Mutating a minibinder against the G10 protein

The target was the G10 protein from Chlamydomonadales, or possibly one domain of it: MSLRRKLKGKKPPEGWELIEEVIEDFEQQLKEAVNEEHEGKRKTELTWKIHRLHWEKNRFIYDLMYQRKVMSRELFEWLVREKVADGSLIAKWRKPGYEILCSMLAIQKGNHNFGTTSHCRVPLRARAKQQRITPDVQTGCISCASGDGK

The starting design was a 71-residue minibinder: DEEEEEEDEEEDELLIRFMRLFLQIMRKFKSGKFHHHHHHHYRKLYRVIIRRAARSRSPAVKRLKRQLQAA

The two are predicted to dock like this:
Amino acid sequence: MSLRRKLKGKKPPEGWELIEEVIEDFEQQLKEAVNEEHEGKRKTELTWKIHRLHWEKNRFIYDLMYQRKVMSRELFEWLVREKVADGSLIAKWRKPGYEILCSMLAIQKGNHNFGTTSHCRVPLRARAKQQRITPDVQTGCISCASGDGK
Amino acid sequence: DEEEEEEDEEEDELLIRFMRLFLQIMRKFKSGKFHHHHHHHYRKLYRVIIRRAARSRSPAVKRLKRQLQAA
Repeated sequence: MSLRRKLKGKKPPEGWELIEEVIEDFEQQLKEAVNEEHEGKRKTELTWKIHRLHWEKNRFIYDLMYQRKVMSRELFEWLVREKVADGSLIAKWRKPGYEILCSMLAIQKGNHNFGTTSHCRVPLRARAKQQRITPDVQTGCISCASGDGK
Repeated sequence: DEEEEEEDEEEDELLIRFMRLFLQIMRKFKSGKFHHHHHHHYRKLYRVIIRRAARSRSPAVKRLKRQLQAA
């Protein structure tokens, strides 16, 4: 469902019109990435692209709200309610240790028999110098631990 | 009779915040310090903000528009 159809008939708060075109651009790129996946292209790279686009969209919102402090609380909360913004991920970015978390999947407990945290959560400084740096299979993230991006 | 056209003075409040942000960014951009991967998103945002500022009747918005053009 397109963003315009999802929001049709809803009264957005002040400021939506200022960011709407940028958000629409992210949503269009996400839609195109999903369609490429359905066409049987390389699933790993397409999945990584979807995760990257999701992260970038939400980081743009987070930056305006919490770093630049130009977004009203009313607009931000509306974006979360309408599921335009990922409230869980943005909330994690406000916590020590998670300031640049790549995805909730990286901290989601897996099957108890195989329960592991994603390797990208290990700080770069805690990894062996000769260890190969490889992206997470699900997200493509190399590092999102605190201190790796400040 | 007259259809009410909603003129929302409150929209100018947030618009003003965004315009002030871009005044700060333009200073960093001219010094070459604004080279993030998100440049294209912020440039798109800026164009929207200038378009909306052109339609505003607020004296504060008009002053900020002139300042941005001079920057």

The site lay mostly on target helices. Its hydrophobic residues, including L18, I19, V22, F26, F60, L64 and the loop residue V70, were accompanied by the acidic E14, E17, E21, D25, E56 and D63 and the basic R59 and R68. The binder faced it with two helices, the first bearing L14, R17, F18 and L21, the second H38, H41, Y42, K44, L45, V48, R51 and R52.

All structures and effects on binding described here were computed, and none was tested experimentally. Every mutation was made in the binder, and each trial was compared with the reference, the best design up to that point.

Trial 1. With E13K, H38A and Y42R together, the binder's affinity was predicted to fall steeply. Binder E13 had sat near the like-charged target E14, H38 had hydrogen-bonded to target E56, and Y42 had rested against target F60 and L64 while hydrogen-bonding to D63. The variant could not be placed reliably on the target. Lost side-chain contacts may have outweighed any relief of charge repulsion, but the three effects could not be separated.

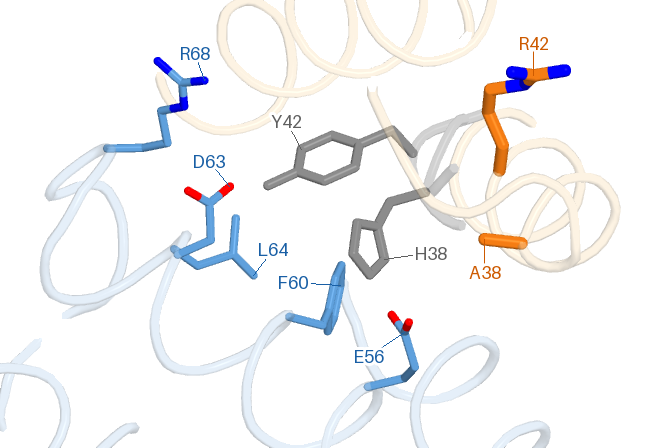
Binder mutations Y42R and H38A near target E56, F60, D63 and L64, with old side chains in gray, new ones in orange and target residues in blue. Throughout, dashed lines are the polar contacts of just the one model drawn; the text counts only contacts that most of the models share.

Trial 2. The E13W variant, built from the unchanged reference, was predicted to be a much weaker binder. The mutation removed the acid near target E14, but the tryptophan found no lasting contact in exchange. These contacts did not explain so large a loss.

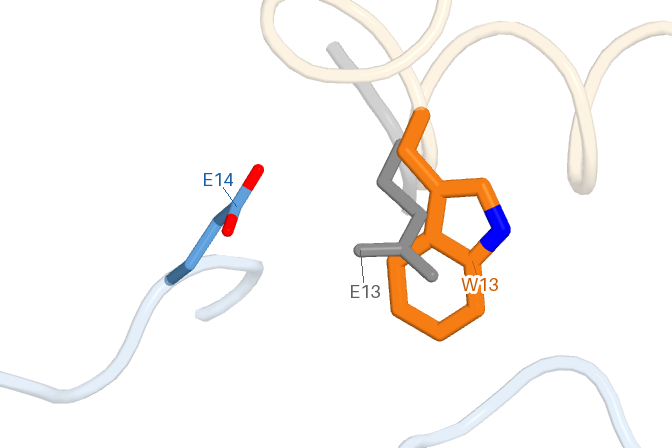
Binder mutation E13W beside target E14.

Trial 3. The computed effect of Y42I on binding was strongly negative. The model no longer settled on a trustworthy pose. Tyrosine had offered both a ring for target F60 and L64 and a hydroxyl suited to target D63. Isoleucine is hydrophobic but shorter and has neither feature, which suggested that hydrophobicity alone was insufficient here.

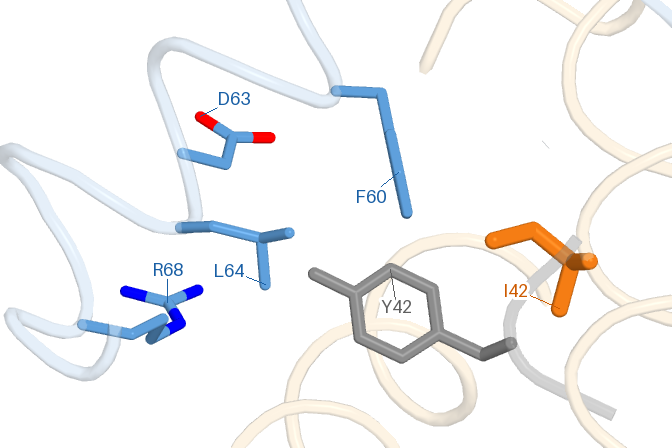
Binder mutation Y42I with target F60, D63, L64 and R68.

Trial 4. The L45F variant was compared with the reference, and its predicted binding was judged far worse. Binder L45, in the second helix, had nestled against target I19 and F60. With phenylalanine, the binder's position became uncertain. A larger, rigid ring may not have fitted the space that leucine filled.

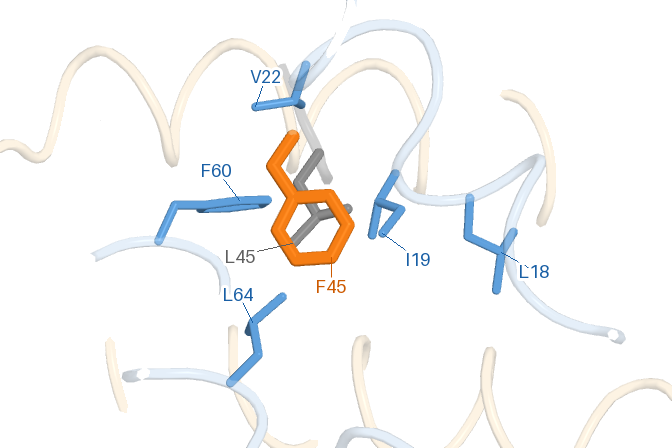
Binder mutation L45F among target L18, I19, V22, F60 and L64.

Trial 5. When the binder carried E10D, K44R and R52P, its expected affinity dropped sharply. Binder E10, in a loop, had only grazed target E14, whereas K44 had lain against target V22, and R52 against target E17 and L18. No dependable complex emerged. Proline within a helix removes a backbone hydrogen bond, making R52P a plausible cause, though it was not tested alone.

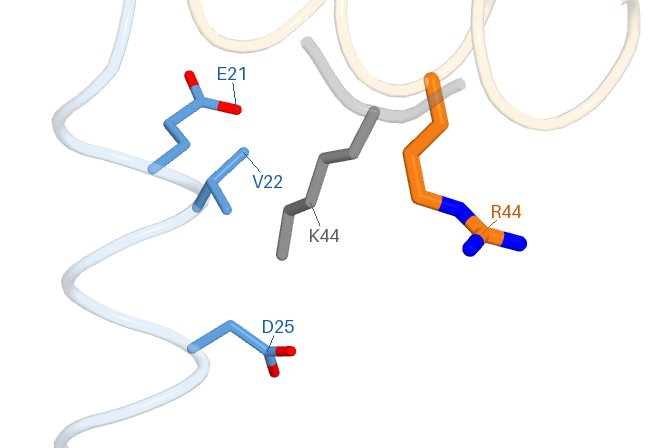
Binder mutation K44R near target E21, V22 and D25, with the variant laid onto the earlier design's pose.

Trial 6. Made from the reference, the F18V variant was modeled as by far the weaker binder. Binder F18 had reached from the first helix into a hydrophobic patch formed by target L18, I19, L64 and V70. Valine was probably too short to span that patch, and the variant had no well-defined placement.

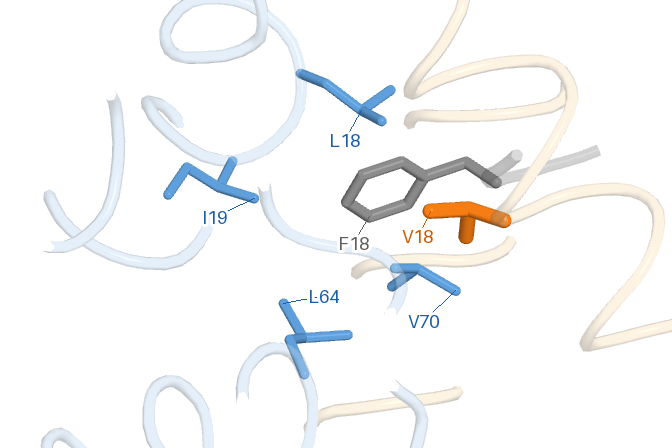
Binder mutation F18V facing target L18, I19, L64 and V70.

Trial 7. The predicted effect of F18M on binding was negative. Methionine at binder position 18 kept the contact with target V70 but lost those with target L18, I19 and L64. Its length may explain why it cost less than valine, while its slender chain apparently could not replace a broad aromatic ring.

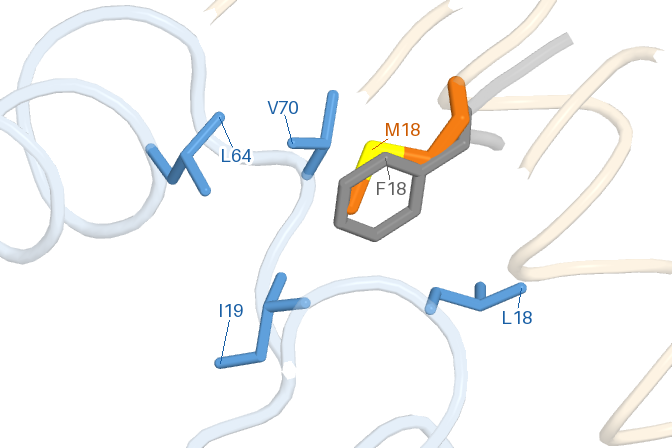
Binder mutation F18M facing target L18, I19, L64 and V70.

Trial 8. Set against the reference, the L21Y variant was judged worse in modeled binding. Like the leucine, the tyrosine lay against target R68 and V70, and it added a hydrogen bond to R68. The contacts alone therefore did not account for the loss. An added hydrogen bond need not help, since its partners must give up interactions with water.

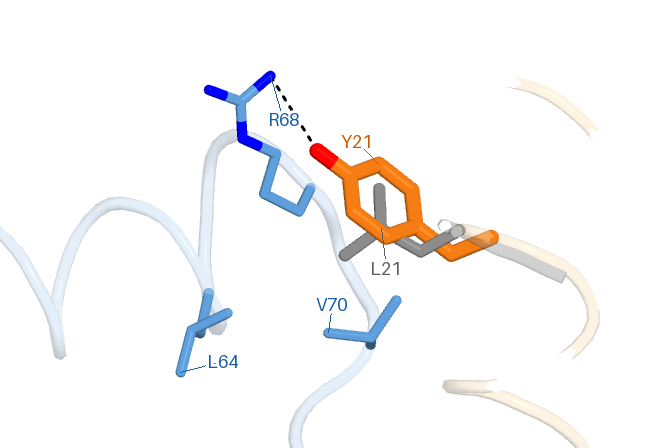
Binder mutation L21Y with target L64, R68 and V70.

Trial 9. Given E10M, E11K and Y42T, the binder was expected to lose much of its affinity. Binder E10 and E11 had merely brushed target E14, while Y42 had engaged target F60, L64 and D63. The variant's pose was unreliable. Losing the tyrosine ring again fitted trial 3, although the other mutations may have contributed.

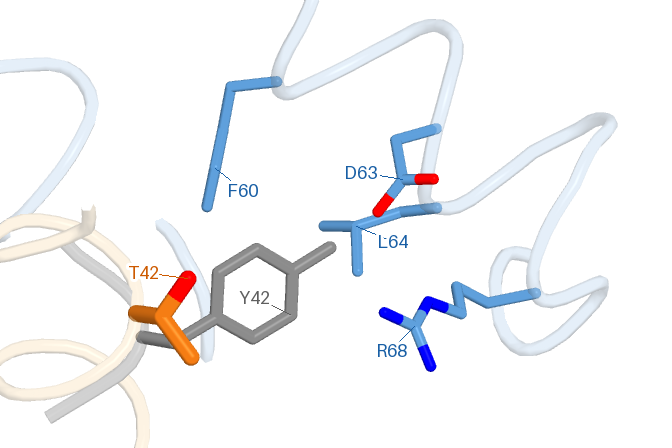
Binder mutation Y42T with target F60, D63, L64 and R68.

Trial 10. The R17W variant was derived from the reference and predicted to be the much weaker binder. Binder R17 had leaned on target V70, presumably through the hydrocarbon part of its side chain. With tryptophan, no convincing arrangement was found. Its rigid bulk may have suited this target loop less well than flexible arginine did.

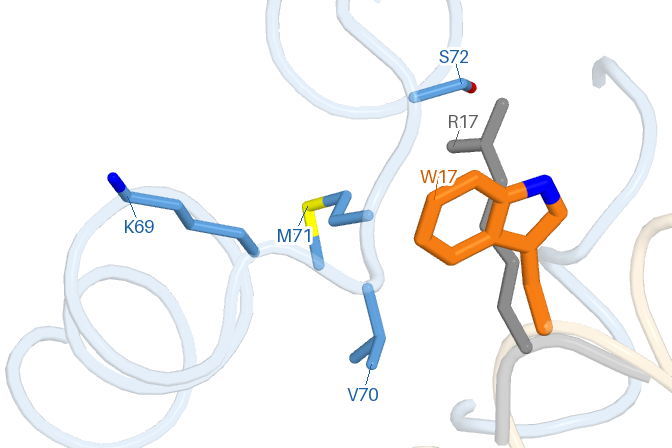
Binder mutation R17W near target K69, V70, M71 and S72, with the variant laid onto the earlier design's pose.

Trial 11. The modeled effect of L21K on binding was severely negative. Lysine put a positive charge where binder L21 had met target V70 and the positively charged R68, and the binder's placement became doubtful. Together with L21Y, this suggested a preference for a compact nonpolar side chain, with repulsion perhaps adding to the cost of lysine.

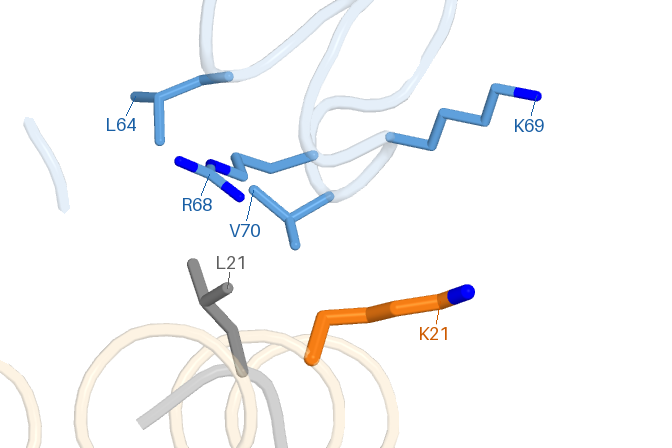
Binder mutation L21K with target L64, R68, K69 and V70.

Trial 12. The K44Y variant was weighed against the reference, and its computed binding was judged far worse. Binder K44 had touched target V22, close to the acidic E21 and D25. The variant gave no reliable pose. Tyrosine removed a flexible, positive side chain that probably suited this mixed surface. The starting design still stood as the reference.

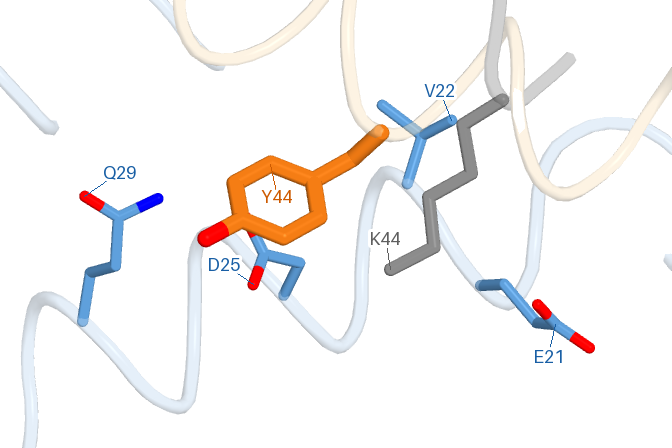
Binder mutation K44Y with target E21, V22, D25 and Q29.

Trial 13. With H41P, the binder's affinity was predicted to rise. Binder H41 had contacted target V22, F26 and F60, and proline retained the two phenylalanines. Elsewhere, binder I25 gained contact with target R68, and binder K44 with target D25. Proline's small nonpolar ring may have let the second helix seat more favorably against the aromatic residues. This variant became the reference.

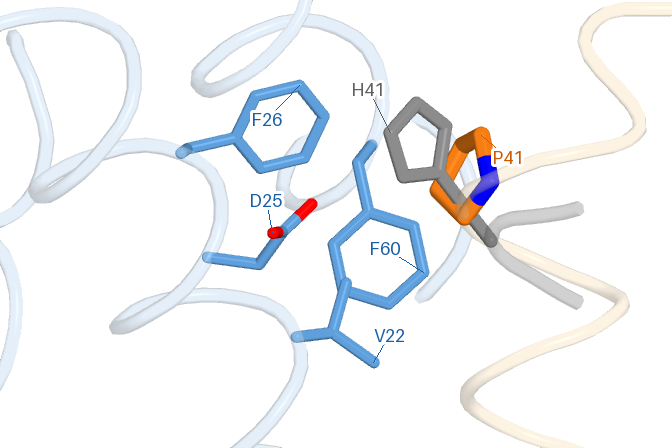
Binder mutation H41P with target V22, D25, F26 and F60.

Trial 14. The K44R variant, built from the new reference, was predicted to be neither appreciably stronger nor weaker. Arginine kept the lysine's contacts with target E21, V22 and D25 and added a salt bridge to D25. Either long, positive side chain seemed acceptable, which made K44R a less likely cause of the loss in trial 5. K44 was retained.

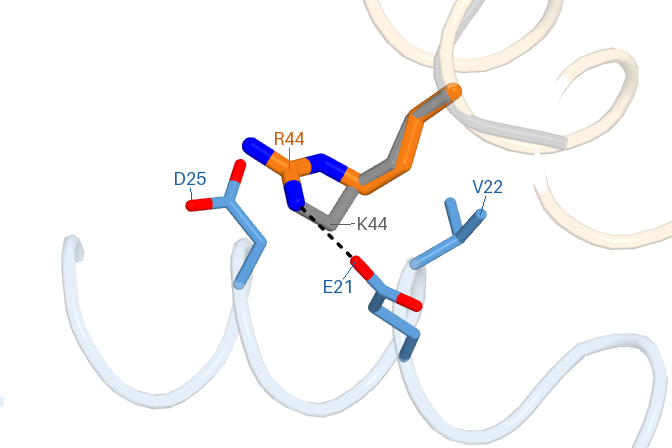
Binder mutation K44R with target E21, V22 and D25.

Trial 15. The expected effect of E7H on binding was about neutral. Binder E7, in a loop, had only skimmed target E14, and histidine made no persistent contact. There was apparently little to gain or lose at this outlying position, and the mutation was not kept.

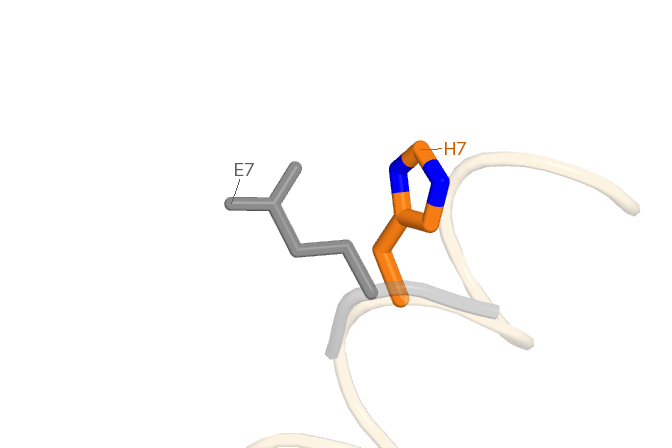
Binder mutation E7H, with the old binder laid onto the new pose and no target residue close enough to be drawn.

Trial 16. The variant combining L14I, Q24E and H40R was judged better than the reference in predicted binding. Binder I14 touched target E14 and G15, where the reference's leucine had touched only E14. Binder position 24 had no stable target contact before or after. Binder H40 had hydrogen-bonded to target D25, which R40 only grazed. Closer packing at position 14 or a positive charge near D25 could have helped, but no mutation was isolated. All three were carried forward.

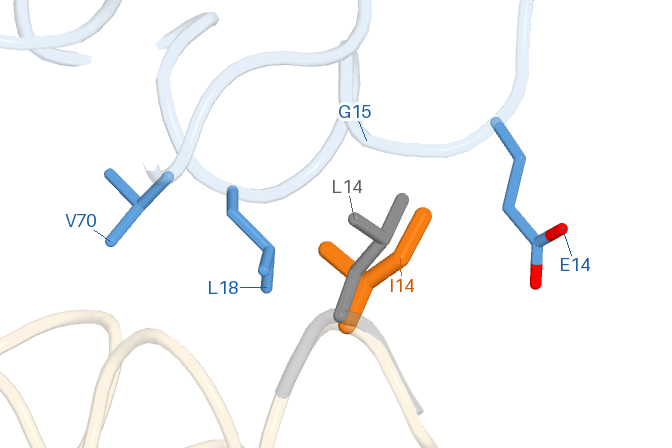
Binder mutation L14I with target E14, G15, L18 and V70.

Trial 17. When the binder carried H38L, its computed affinity rose. In the reference, binder H38 no longer held its original contact with target E56, or any other. Leucine settled against target R59, F60 and D63, and binder H37 gained contact with target W55. Binder I25 lost its packing with target R68, and K44 with target E21. Covering F60 and the nonpolar parts of its neighbors probably outweighed those losses. This variant became the reference.

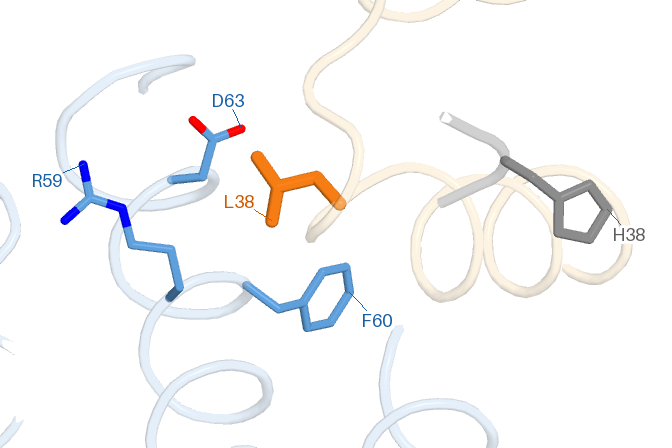
Binder mutation H38L with target R59, F60 and D63, with the old binder laid onto the new pose.

Trial 18. The variant with I25D, H37W and P41V, built from that reference, was predicted to be a far weaker binder. Binder D25 formed a salt bridge with target R68, which I25 had scarcely reached. Binder W37 extended the histidine's contact with target W55 to E56 and R59, and V41 still met target F26 and F60. However, binder L38 lost target R59. The contacts did not explain the size of the drop or single out a cause, and all three mutations were discarded.

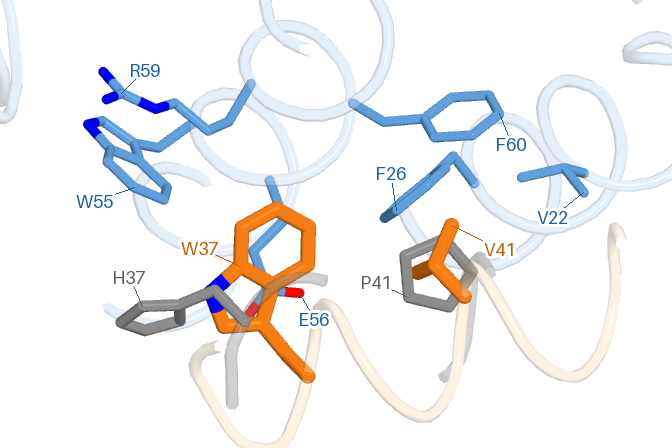
Binder mutations H37W and P41V with target V22, F26, W55, E56, R59 and F60.

Trial 19. The modeled effect of E11A on binding was essentially neutral. Binder E11 had no consistent target contact, and alanine only brushed target E14 and E17. Meanwhile, binder F34 met target R68, and binder E10 came near the like-charged target E14. These shifts may have been minor or offsetting, and the reference was unchanged.

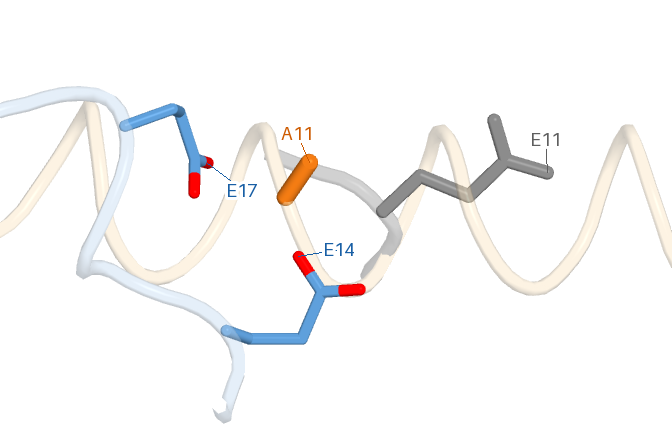
Binder mutation E11A near target E14 and E17, with the old binder laid onto the new pose.

The best design overall came from trial 17 and carried L14I, Q24E, H38L, H40R and H41P. It was predicted to bind far better than the start, with a confidently modeled interface in which binder R40 now formed a salt bridge with target D25.

Its sequence was: DEEEEEEDEEEDEILIRFMRLFLEIMRKFKSGKFHHHLHRPYRKLYRVIIRRAARSRSPAVKRLKRQLQAA

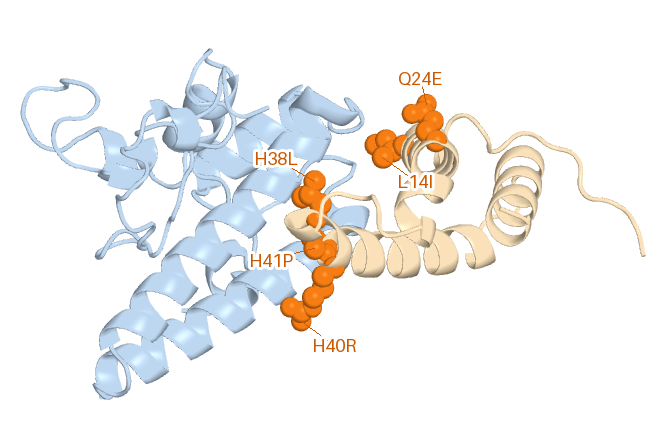
The whole final complex, with the target in pale blue, the binder in pale orange and side chains that differ from the start as orange spheres.

The predictions favored a closely fitted hydrophobic center. On the binder's first helix, that meant aromatic F18 against target L18, I19, L64 and V70, with compact L21 and flexible R17 beside V70. On the second, it meant L38, P41, Y42 and L45 gathered around target F60, with P41 also meeting target F26 and Y42 hydrogen-bonding to target D63. Along the target's acidic edge, the favored design placed long, positive side chains: R40, lysine or arginine at 44, and R51 and R52, although only position 44 was tested alone.

The predictions disfavored replacing the rings at binder positions 18 and 42, putting bulky aromatics at 13, 17, 21, 44 or 45, and placing a positive charge at 21. They gave no consistent reward for extra hydrogen bonds or salt bridges, and instead favored nonpolar side chains sized to fit around target F60.